# Substitutions in a minibinder against an HPF/RaiA family protein

The target was an HPF/RaiA family ribosome-associated protein from Myxococcia.

Target sequence: MNLDTRTIGFALTEALEQRVGDHVEMALAPVAGSVTRVQVWLSDVNGDRGGIDKRCRVVATLGHHRSAVAEATTDDLYTAIDEATRKVGRAAQRLSTRRLAHERKDAQRPGALVRP

Starting binder sequence: MSPEEEHAALLDEASDRAQARVEAEPGDPEVTREAWDRFDEVFEEVFGKGGDEYVVERSAEELVRIAEAALRRLA

Modelled complex:
């Protein structure tokens, strides 16, 4: 599973990188065999101003045609990481479950217009 | 390079441009927010506005075309 983490507005620290890696691996473990790449973007606009302006965005790529997308915006970047990774894990799991059923039906249908 | 790697690289380019903009004028929250908004524009053209948890069923080749067009508009 390839993981790429980038930041906008600050420099990525080892602590944040480790937090992202640990939470991505944990959240996607049930579907890890289906996930080919994970991209994470962290941003922090106002630092310690106390607003809800710290965001984590996650995209997990599952094969040729499917991506799970999640984000969280909170007042704490570590909380944003925790929530976004949990959400992407749920979305990826829905795709994986739907993928098994959909694979049986793909032999009978042209292209997918479905957005699960 | 696979289409999956290619659209990932295009999104990385968008975020790298945003971070470069921030580094050119560090310490200015308005510049940081504008850089973030520019990245968001590319991201939302590629993946849509599905809220905070959703799925996208589009081919990687299609995502590449969308990402390339979006980056071009921001240049």
């Amino acid at each position: 599973m390839n993981l790429d983490t980038r930041t906008i507005g600050f420099a990525l620290t080892e602590a944040l990188e480790q937090r992202v890696g640990d939470h991505v691996e944990m959240a996607l473990a049930p579907v890890a065999g289906s996930v080919t790449r994970v991209q994470v973007w962290l941003s922090d606009v106002n630092g310690d101003r106390g607003g809800i302006d710290k965001r984590c965005r996650v995209v997990a790529t599952l094969g040729h045609h499917r991506s799970a997308v999640a984000e969280a915006t909170t007042d704490d970047l570590y909380t944003a990481i925790d929530e976004a990774t949990r959400k992407v894990g749920r979305a990826a799991q829905r795709l994986s479950t739907r993928r098994l059923a959909h694979e049986r039906k793909d032999a009978q249908r042209p292209g997918a217009l479905v957005r699960p | 390079m696979s289409p999956e790697e290619e659209h990932a690289a295009l999104l990385d380019e968008a975020s790298d441009r945003a971070q470069a903009r921030v580094e050119a004028e560090p310490g200015d929250p308005e510049v940081t927010r504008e850089a973030w908004d520019r990245f968001d524009e590319v991201f939302e053209e590629v993946f849509g506005k599905g809220g905070d948890e959703y799925v996208v069923e589009r081919s990687a080749e299609e995502l590449v075309r969308i990402a390339e067009a979006a980056l071009r508009r921001l240049a």

All structures and binding outcomes here are computational predictions, and none was measured experimentally.

## Leucine 63 to isoleucine

Changing leucine 63 to isoleucine probably left the binder holding the target less tightly than the starting design, which remained the current lead. Leu63, in the binder's third helix, had only grazed target Ser67, and isoleucine made no lasting contact. Elsewhere, binder Ser15 lost its hydrogen bond to target Trp41. Isoleucine branches close to the backbone and may have suited the helix less well.

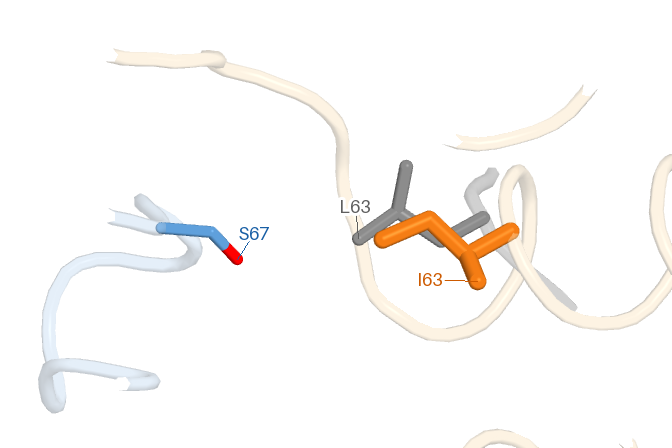
Leucine 63 to isoleucine beside target Ser67, with the old side chain gray, the new one orange and the target's residues blue. Dashes in these pictures mark polar contacts in a single prediction; some don't hold up in repeat predictions, and the text doesn't count them.

## Valine 22 to isoleucine

Carrying valine 22 to isoleucine, the binder probably bound about as well as the current lead, which was retained. Both side chains rested against target Gly9 from the binder's first helix, so the extra carbon apparently found nothing new to grip. Binder Trp36 lost contact with target Arg55 at no evident cost.

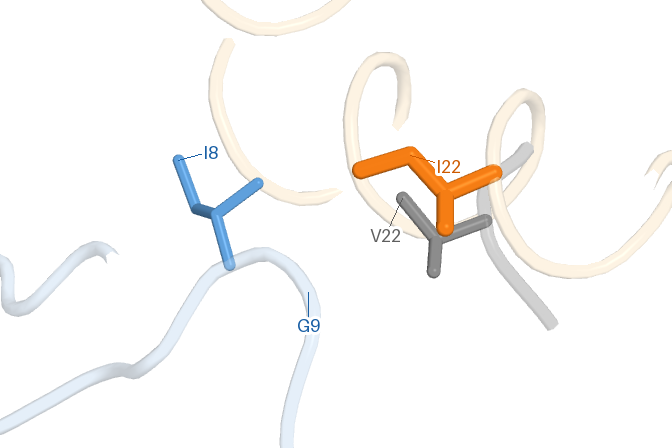
Valine 22 to isoleucine, near target Ile8 and Gly9.

## Aspartate 16 to proline and phenylalanine 39 to leucine

Per the model, aspartate 16 to proline with phenylalanine 39 to leucine probably impaired recognition of the target severely, and both were dropped. The variant could not be placed reliably on the target. Asp16 had formed a salt bridge with target Arg6, while Phe39, in the second helix, had lain against target Ile8 and Trp41. Proline disrupts helical hydrogen bonding and leucine offers less nonpolar surface, so either could have been responsible.

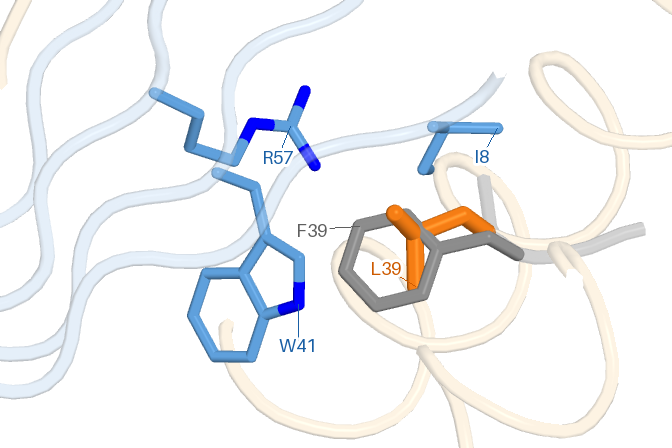
Phenylalanine 39 to leucine, with target Ile8, Trp41 and Arg57.

## Glutamate 4 to asparagine and tyrosine 54 to isoleucine

The binder with glutamate 4 to asparagine and tyrosine 54 to isoleucine was predicted to underperform the current lead and was set aside. In the first helix, Glu4 had hydrogen-bonded to target His64. Asparagine instead bonded to the backbone of target Gly63 and His64 and touched Thr61 and His65. In the binder's strand, Ile54 kept tyrosine's backbone pairing and packing with target Val69. However, binder Val22, Trp36 and Phe39 slipped from target Gly9, Arg55 and Ile8 respectively, perhaps outweighing the local gains.

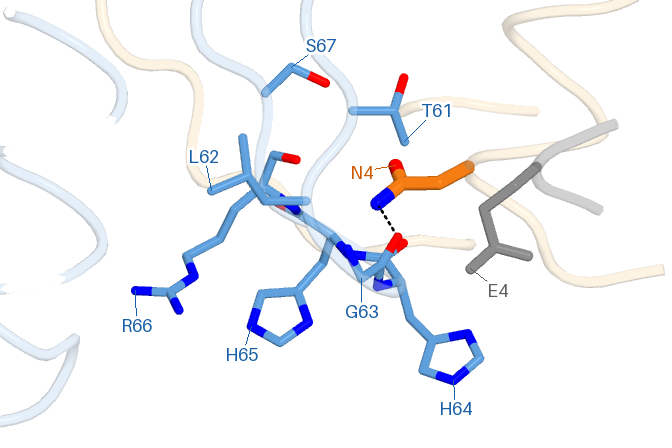
Glutamate 4 to asparagine, beside target residues Thr61 through Ser67.

## Glutamate 57 to glutamine and alanine 60 to tryptophan

Together, glutamate 57 to glutamine and alanine 60 to tryptophan probably loosened binding, and neither was kept. Glu57, in the strand, had lightly brushed target His65, Arg66, Leu95 and Arg98, whereas glutamine settled against Arg66. Tryptophan, in the third helix, reached target Thr61 but lacked alanine's backbone hydrogen bond to His64. Binder Val55 also parted from target Ala91. Removing a negative charge near arginines or adding bulk might explain the decline.

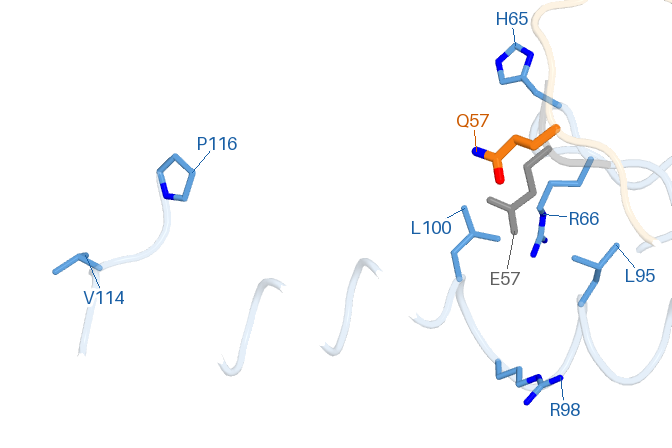
Glutamate 57 to glutamine, with target His65, Arg66, Leu95 and Arg98.

## Alanine 18 to leucine and tyrosine 54 to lysine

Carrying alanine 18 to leucine and tyrosine 54 to lysine, the variant was probably a far weaker binder than the current lead and was discarded. No dependable binding arrangement emerged. Ala18, in the first helix, had sat against target Ile8, where leucine may have been too large. Lysine replaced the ring beside target Val69 with a positive charge, plausibly unwelcome on an arginine-rich target.

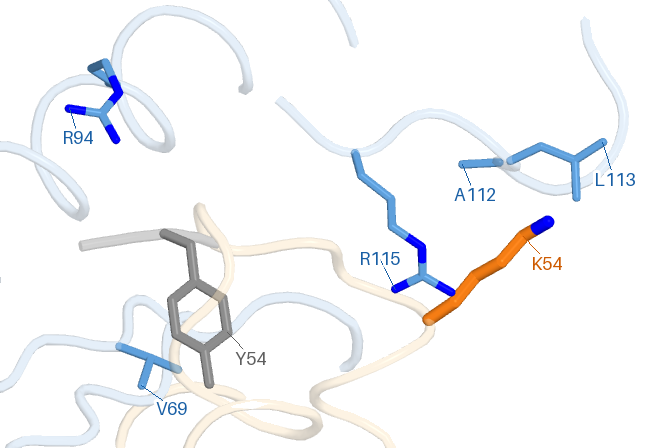
Tyrosine 54 to lysine, laid onto the current lead's pose, with target Val69, Arg94 and Arg115.

## Glutamate 4 to tyrosine and aspartate 16 to glutamine

Per the model, glutamate 4 to tyrosine with aspartate 16 to glutamine probably impaired recognition, so the current lead stood. Tyr4 still hydrogen-bonded to target His64, added a bond to its backbone and leaned on Gly63. Neutral Gln16 scarcely reached target Arg6, and binder Asp12 lost its hydrogen bond to target Gln39. Giving up the Arg6 salt bridge was a plausible cause, though it was not isolated.

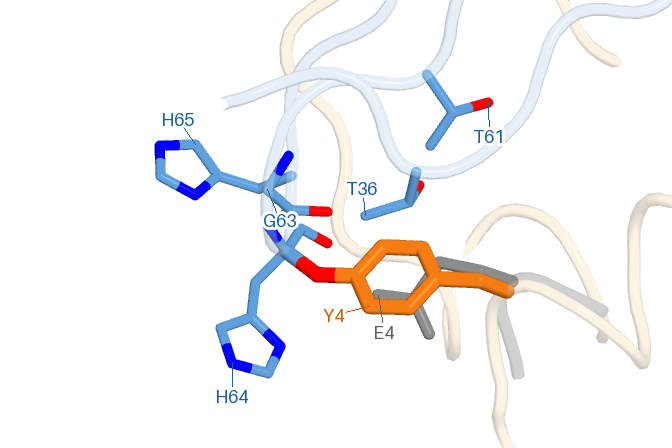
Glutamate 4 to tyrosine, near target Thr61, Gly63, His64 and His65.

## Aspartate 52 to isoleucine

The binder with aspartate 52 to isoleucine underperformed the current lead by a wide predicted margin and was dropped. Asp52, in the loop before the strand, had formed a salt bridge with target Lys87 and lain against Glu71. Isoleucine kept the backbone hydrogen bond to Glu71 and still touched Lys87, but could not pair with its charge. That loss probably mattered most.

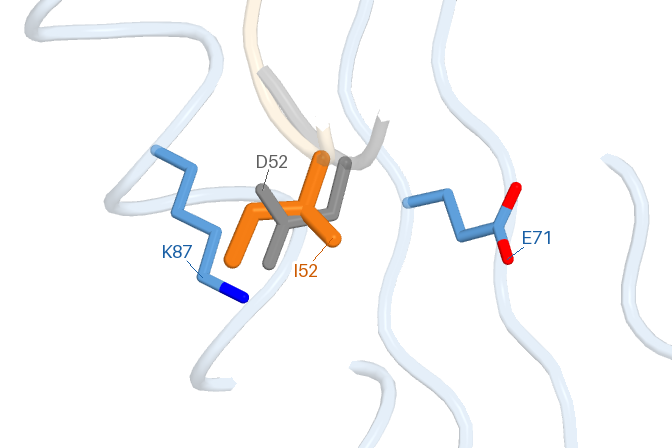
Aspartate 52 to isoleucine, with target Glu71 and Lys87.

## Aspartate 52 to glutamate

Changing aspartate 52 to glutamate probably left binding about as tight, and the current lead was unchanged. Glutamate preserved the salt bridge to target Lys87 and the contacts with Glu71, although binder Ala60 lost its backbone bond to target His64. Compared with isoleucine, this suggested that charge mattered more here than side-chain length.

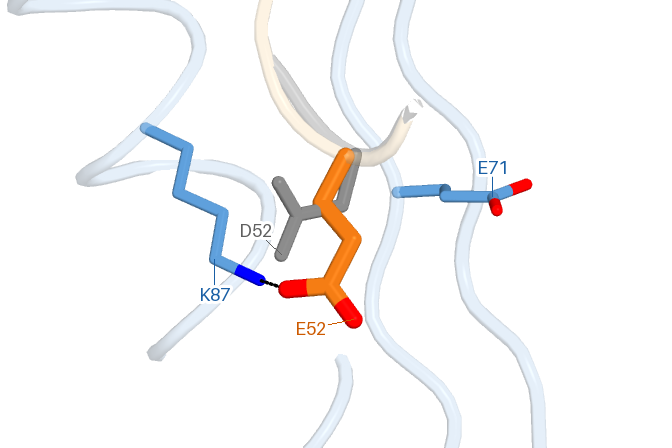
Aspartate 52 to glutamate, with target Glu71 and Lys87.

## Glutamate 4 to serine, phenylalanine 39 to tyrosine and phenylalanine 43 to leucine

Carrying glutamate 4 to serine, phenylalanine 39 to tyrosine and phenylalanine 43 to leucine, the variant was probably a much weaker binder and went no further. Ser4 hardly reached target His64, while Tyr39 maintained contact with target Ile8 and Trp41. Phe43, in the second helix, had spanned target Trp41, Arg57, Val59 and Val69, but leucine retained only Arg57. Uncovering that hydrophobic patch seemed the likeliest cause among the combined changes.

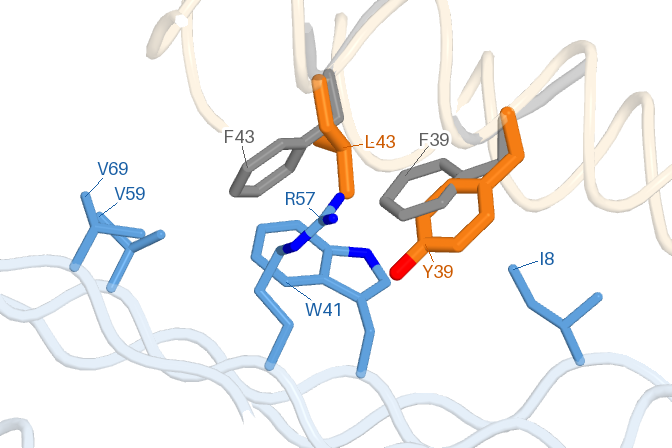
Phenylalanine 43 to leucine and phenylalanine 39 to tyrosine, with target Ile8, Trp41, Arg57, Val59 and Val69.

## Valine 56 to arginine

Per the model, valine 56 to arginine probably impaired recognition greatly, and it was discarded. The prediction gave no trustworthy complex. Val56 had paired its backbone with target Ser67, helping join the binder's strand to the target's sheet. Valine favors strands, and a long, charged replacement may have unsettled this pairing or the binder's own fold.

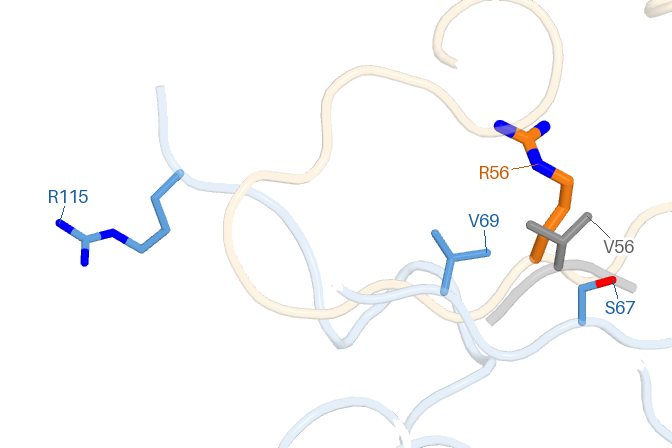
Valine 56 to arginine, with target Ser67, Val69 and Arg115.

## Serine 15 to valine, phenylalanine 47 to glutamine and valine 55 to glycine

The binder with serine 15 to valine, phenylalanine 47 to glutamine and valine 55 to glycine was predicted to fall far short of the current lead and was dropped. Its position on the target was uncertain. The substitutions removed the hydroxyl that had bonded to target Trp41, the ring covering Val59 and Val69, and the strand side chain meeting Ala91 and Leu95. Any of these losses could have contributed.

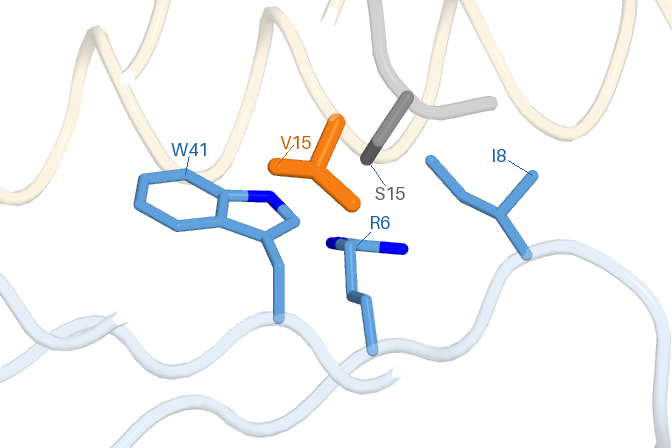
Serine 15 to valine, laid onto the current lead's pose, with target Arg6, Ile8 and Trp41.

## Phenylalanine 47 to tryptophan

Changing phenylalanine 47 to tryptophan probably left the binder holding less tightly, so phenylalanine stayed. The larger ring, in the second helix, still covered target Val59 and Val69 and also reached Trp41. The contacts alone did not explain the decline.

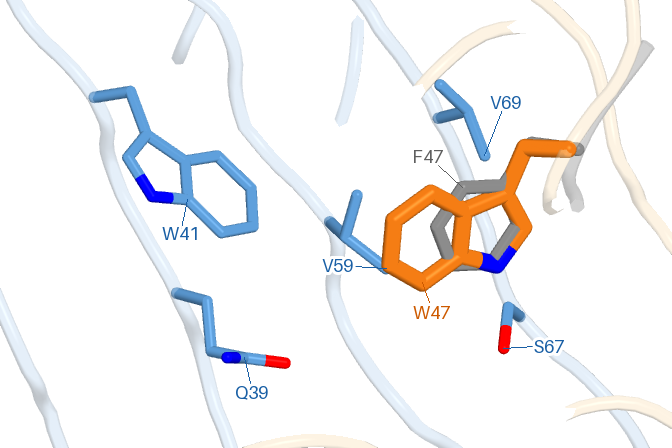
Phenylalanine 47 to tryptophan, with target Gln39, Trp41, Val59 and Val69.

## Glutamate 4 to tyrosine and arginine 58 to histidine

Carrying glutamate 4 to tyrosine and arginine 58 to histidine, the variant was probably a weaker binder than the current lead and was set aside. This time Tyr4 lay against target Thr61 and His64 without hydrogen bonding. His58, in the loop after the strand, kept arginine's backbone bond to target His65, but binder Ala60 lost its own to His64. The grip on this target loop may have loosened.

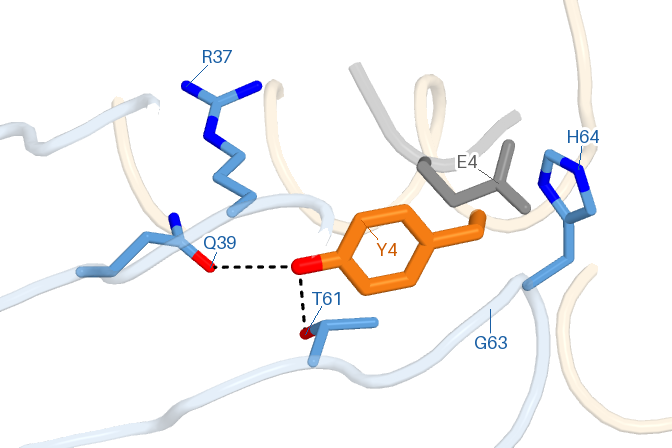
Glutamate 4 to tyrosine, with target Arg37, Gln39, Thr61, Gly63 and His64.

## Aspartate 40 to serine

Per the model, aspartate 40 to serine probably enhanced recognition, and this variant became the current lead. Asp40, in the second helix, had formed salt bridges with target Arg55 and Arg57. Serine simply hydrogen-bonded to Arg57, which now also lay against binder Trp36. The smaller residue may have let arginine meet the aromatic ring, and salt bridges do not always repay the cost of shedding water.

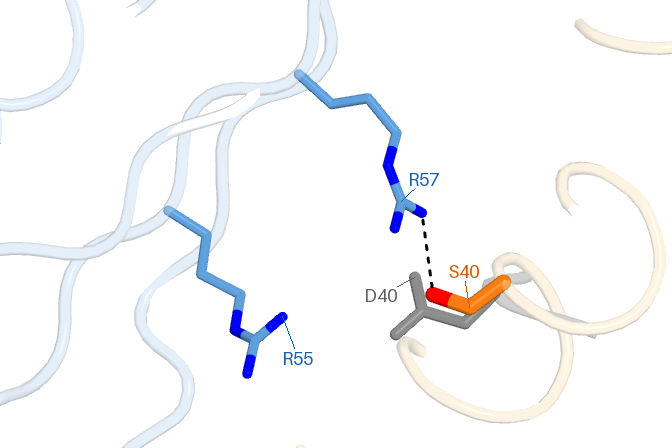
Aspartate 40 to serine, with target Arg55 and Arg57.

## Aspartate 12 to asparagine and serine 59 to proline

The binder with aspartate 12 to asparagine and serine 59 to proline was predicted to outbind the current lead and replaced it, keeping Ser40. In the first helix, Asp12 had paired with target Arg6 but sat near the like-charged Asp4. Asparagine gave up the salt bridge, hydrogen-bonded to Asp4, and kept its bond to target Gln39. Pro59 touched target His65 less than serine had, while binder Glu57 gained a salt bridge to target Arg66. Relieved repulsion, a stiffer binder loop, or both could have helped.

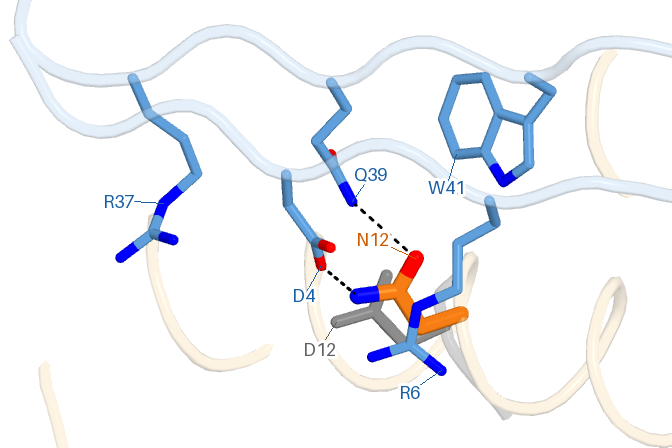
Aspartate 12 to asparagine, with target Asp4, Arg6, Gln39 and Trp41.

## Threonine 32 to valine, glutamate 44 to histidine and leucine 63 to lysine

Together, threonine 32 to valine, glutamate 44 to histidine and leucine 63 to lysine probably tightened binding, and all were carried forward. In the second helix, Val32 kept threonine's contact with target Val45 and added Gly9, while His44 gave up the salt bridge to target Arg57. Lys63 hydrogen-bonded to target Ser67, which neither leucine nor isoleucine could do. Binder Glu5 and Glu57 lost salt bridges to target Arg37 and Arg98 respectively. The new packing and hydrogen bond may have outweighed these losses, but no substitution could be credited alone.

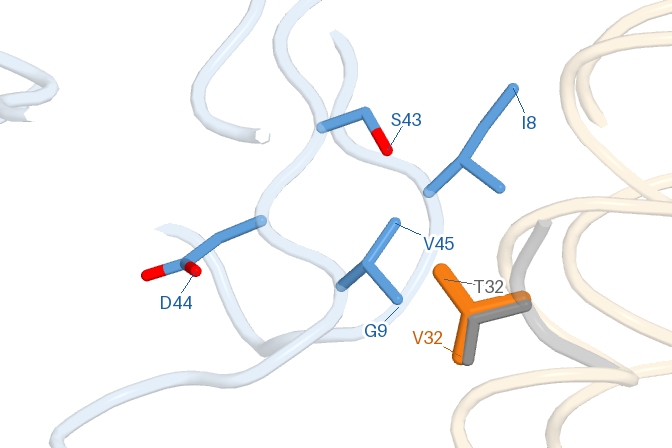
Threonine 32 to valine, with target Ile8, Gly9, Ser43 and Val45.

## What the predictions favor

The best design overall carried Asn12, Val32, Ser40, His44, Pro59 and Lys63. It had a confidently modelled interface and was predicted to bind far better than the starting design.

Final binder sequence: MSPEEEHAALLNEASDRAQARVEAEPGDPEVVREAWDRFSEVFHEVFGKGGDEYVVERPAEEKVRIAEAALRRLA

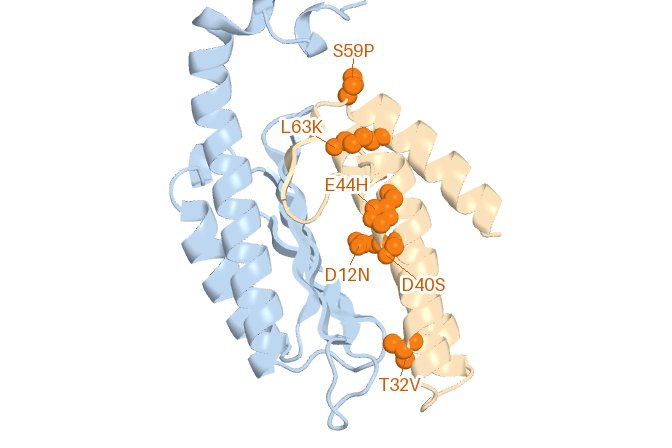
The final complex, with the target pale blue, the binder pale orange and the side chains that differ from the start as orange spheres.

The predictions favor aromatic binder residues at 36, 39, 43 and 47 over the target surface formed by Ile8, Trp41, Arg57, Val59 and Val69. They also favor a binder strand paired with the target backbone from His65 to Glu71, retaining Tyr54, Val55 and Val56. An acid at binder position 52, facing target Lys87, is the best-supported charge requirement, and Asp16 appears worth keeping opposite target Arg6.

Elsewhere, neutral residues can serve better than acids. The model favors serine at binder position 40 beside target Arg57. With less certainty, because they arrived in combinations, it supports asparagine at 12 near target Asp4, valine at 32 against Gly9 and Val45, and lysine at 63 reaching Ser67.

The predictions argue against a hydrophobic residue at binder position 52, arginine at 56, tryptophan at 47 and isoleucine at 63. Proline in the first helix, smaller replacements for the phenylalanines, and lysine or glycine in the strand also look risky, though each was tried only alongside other substitutions.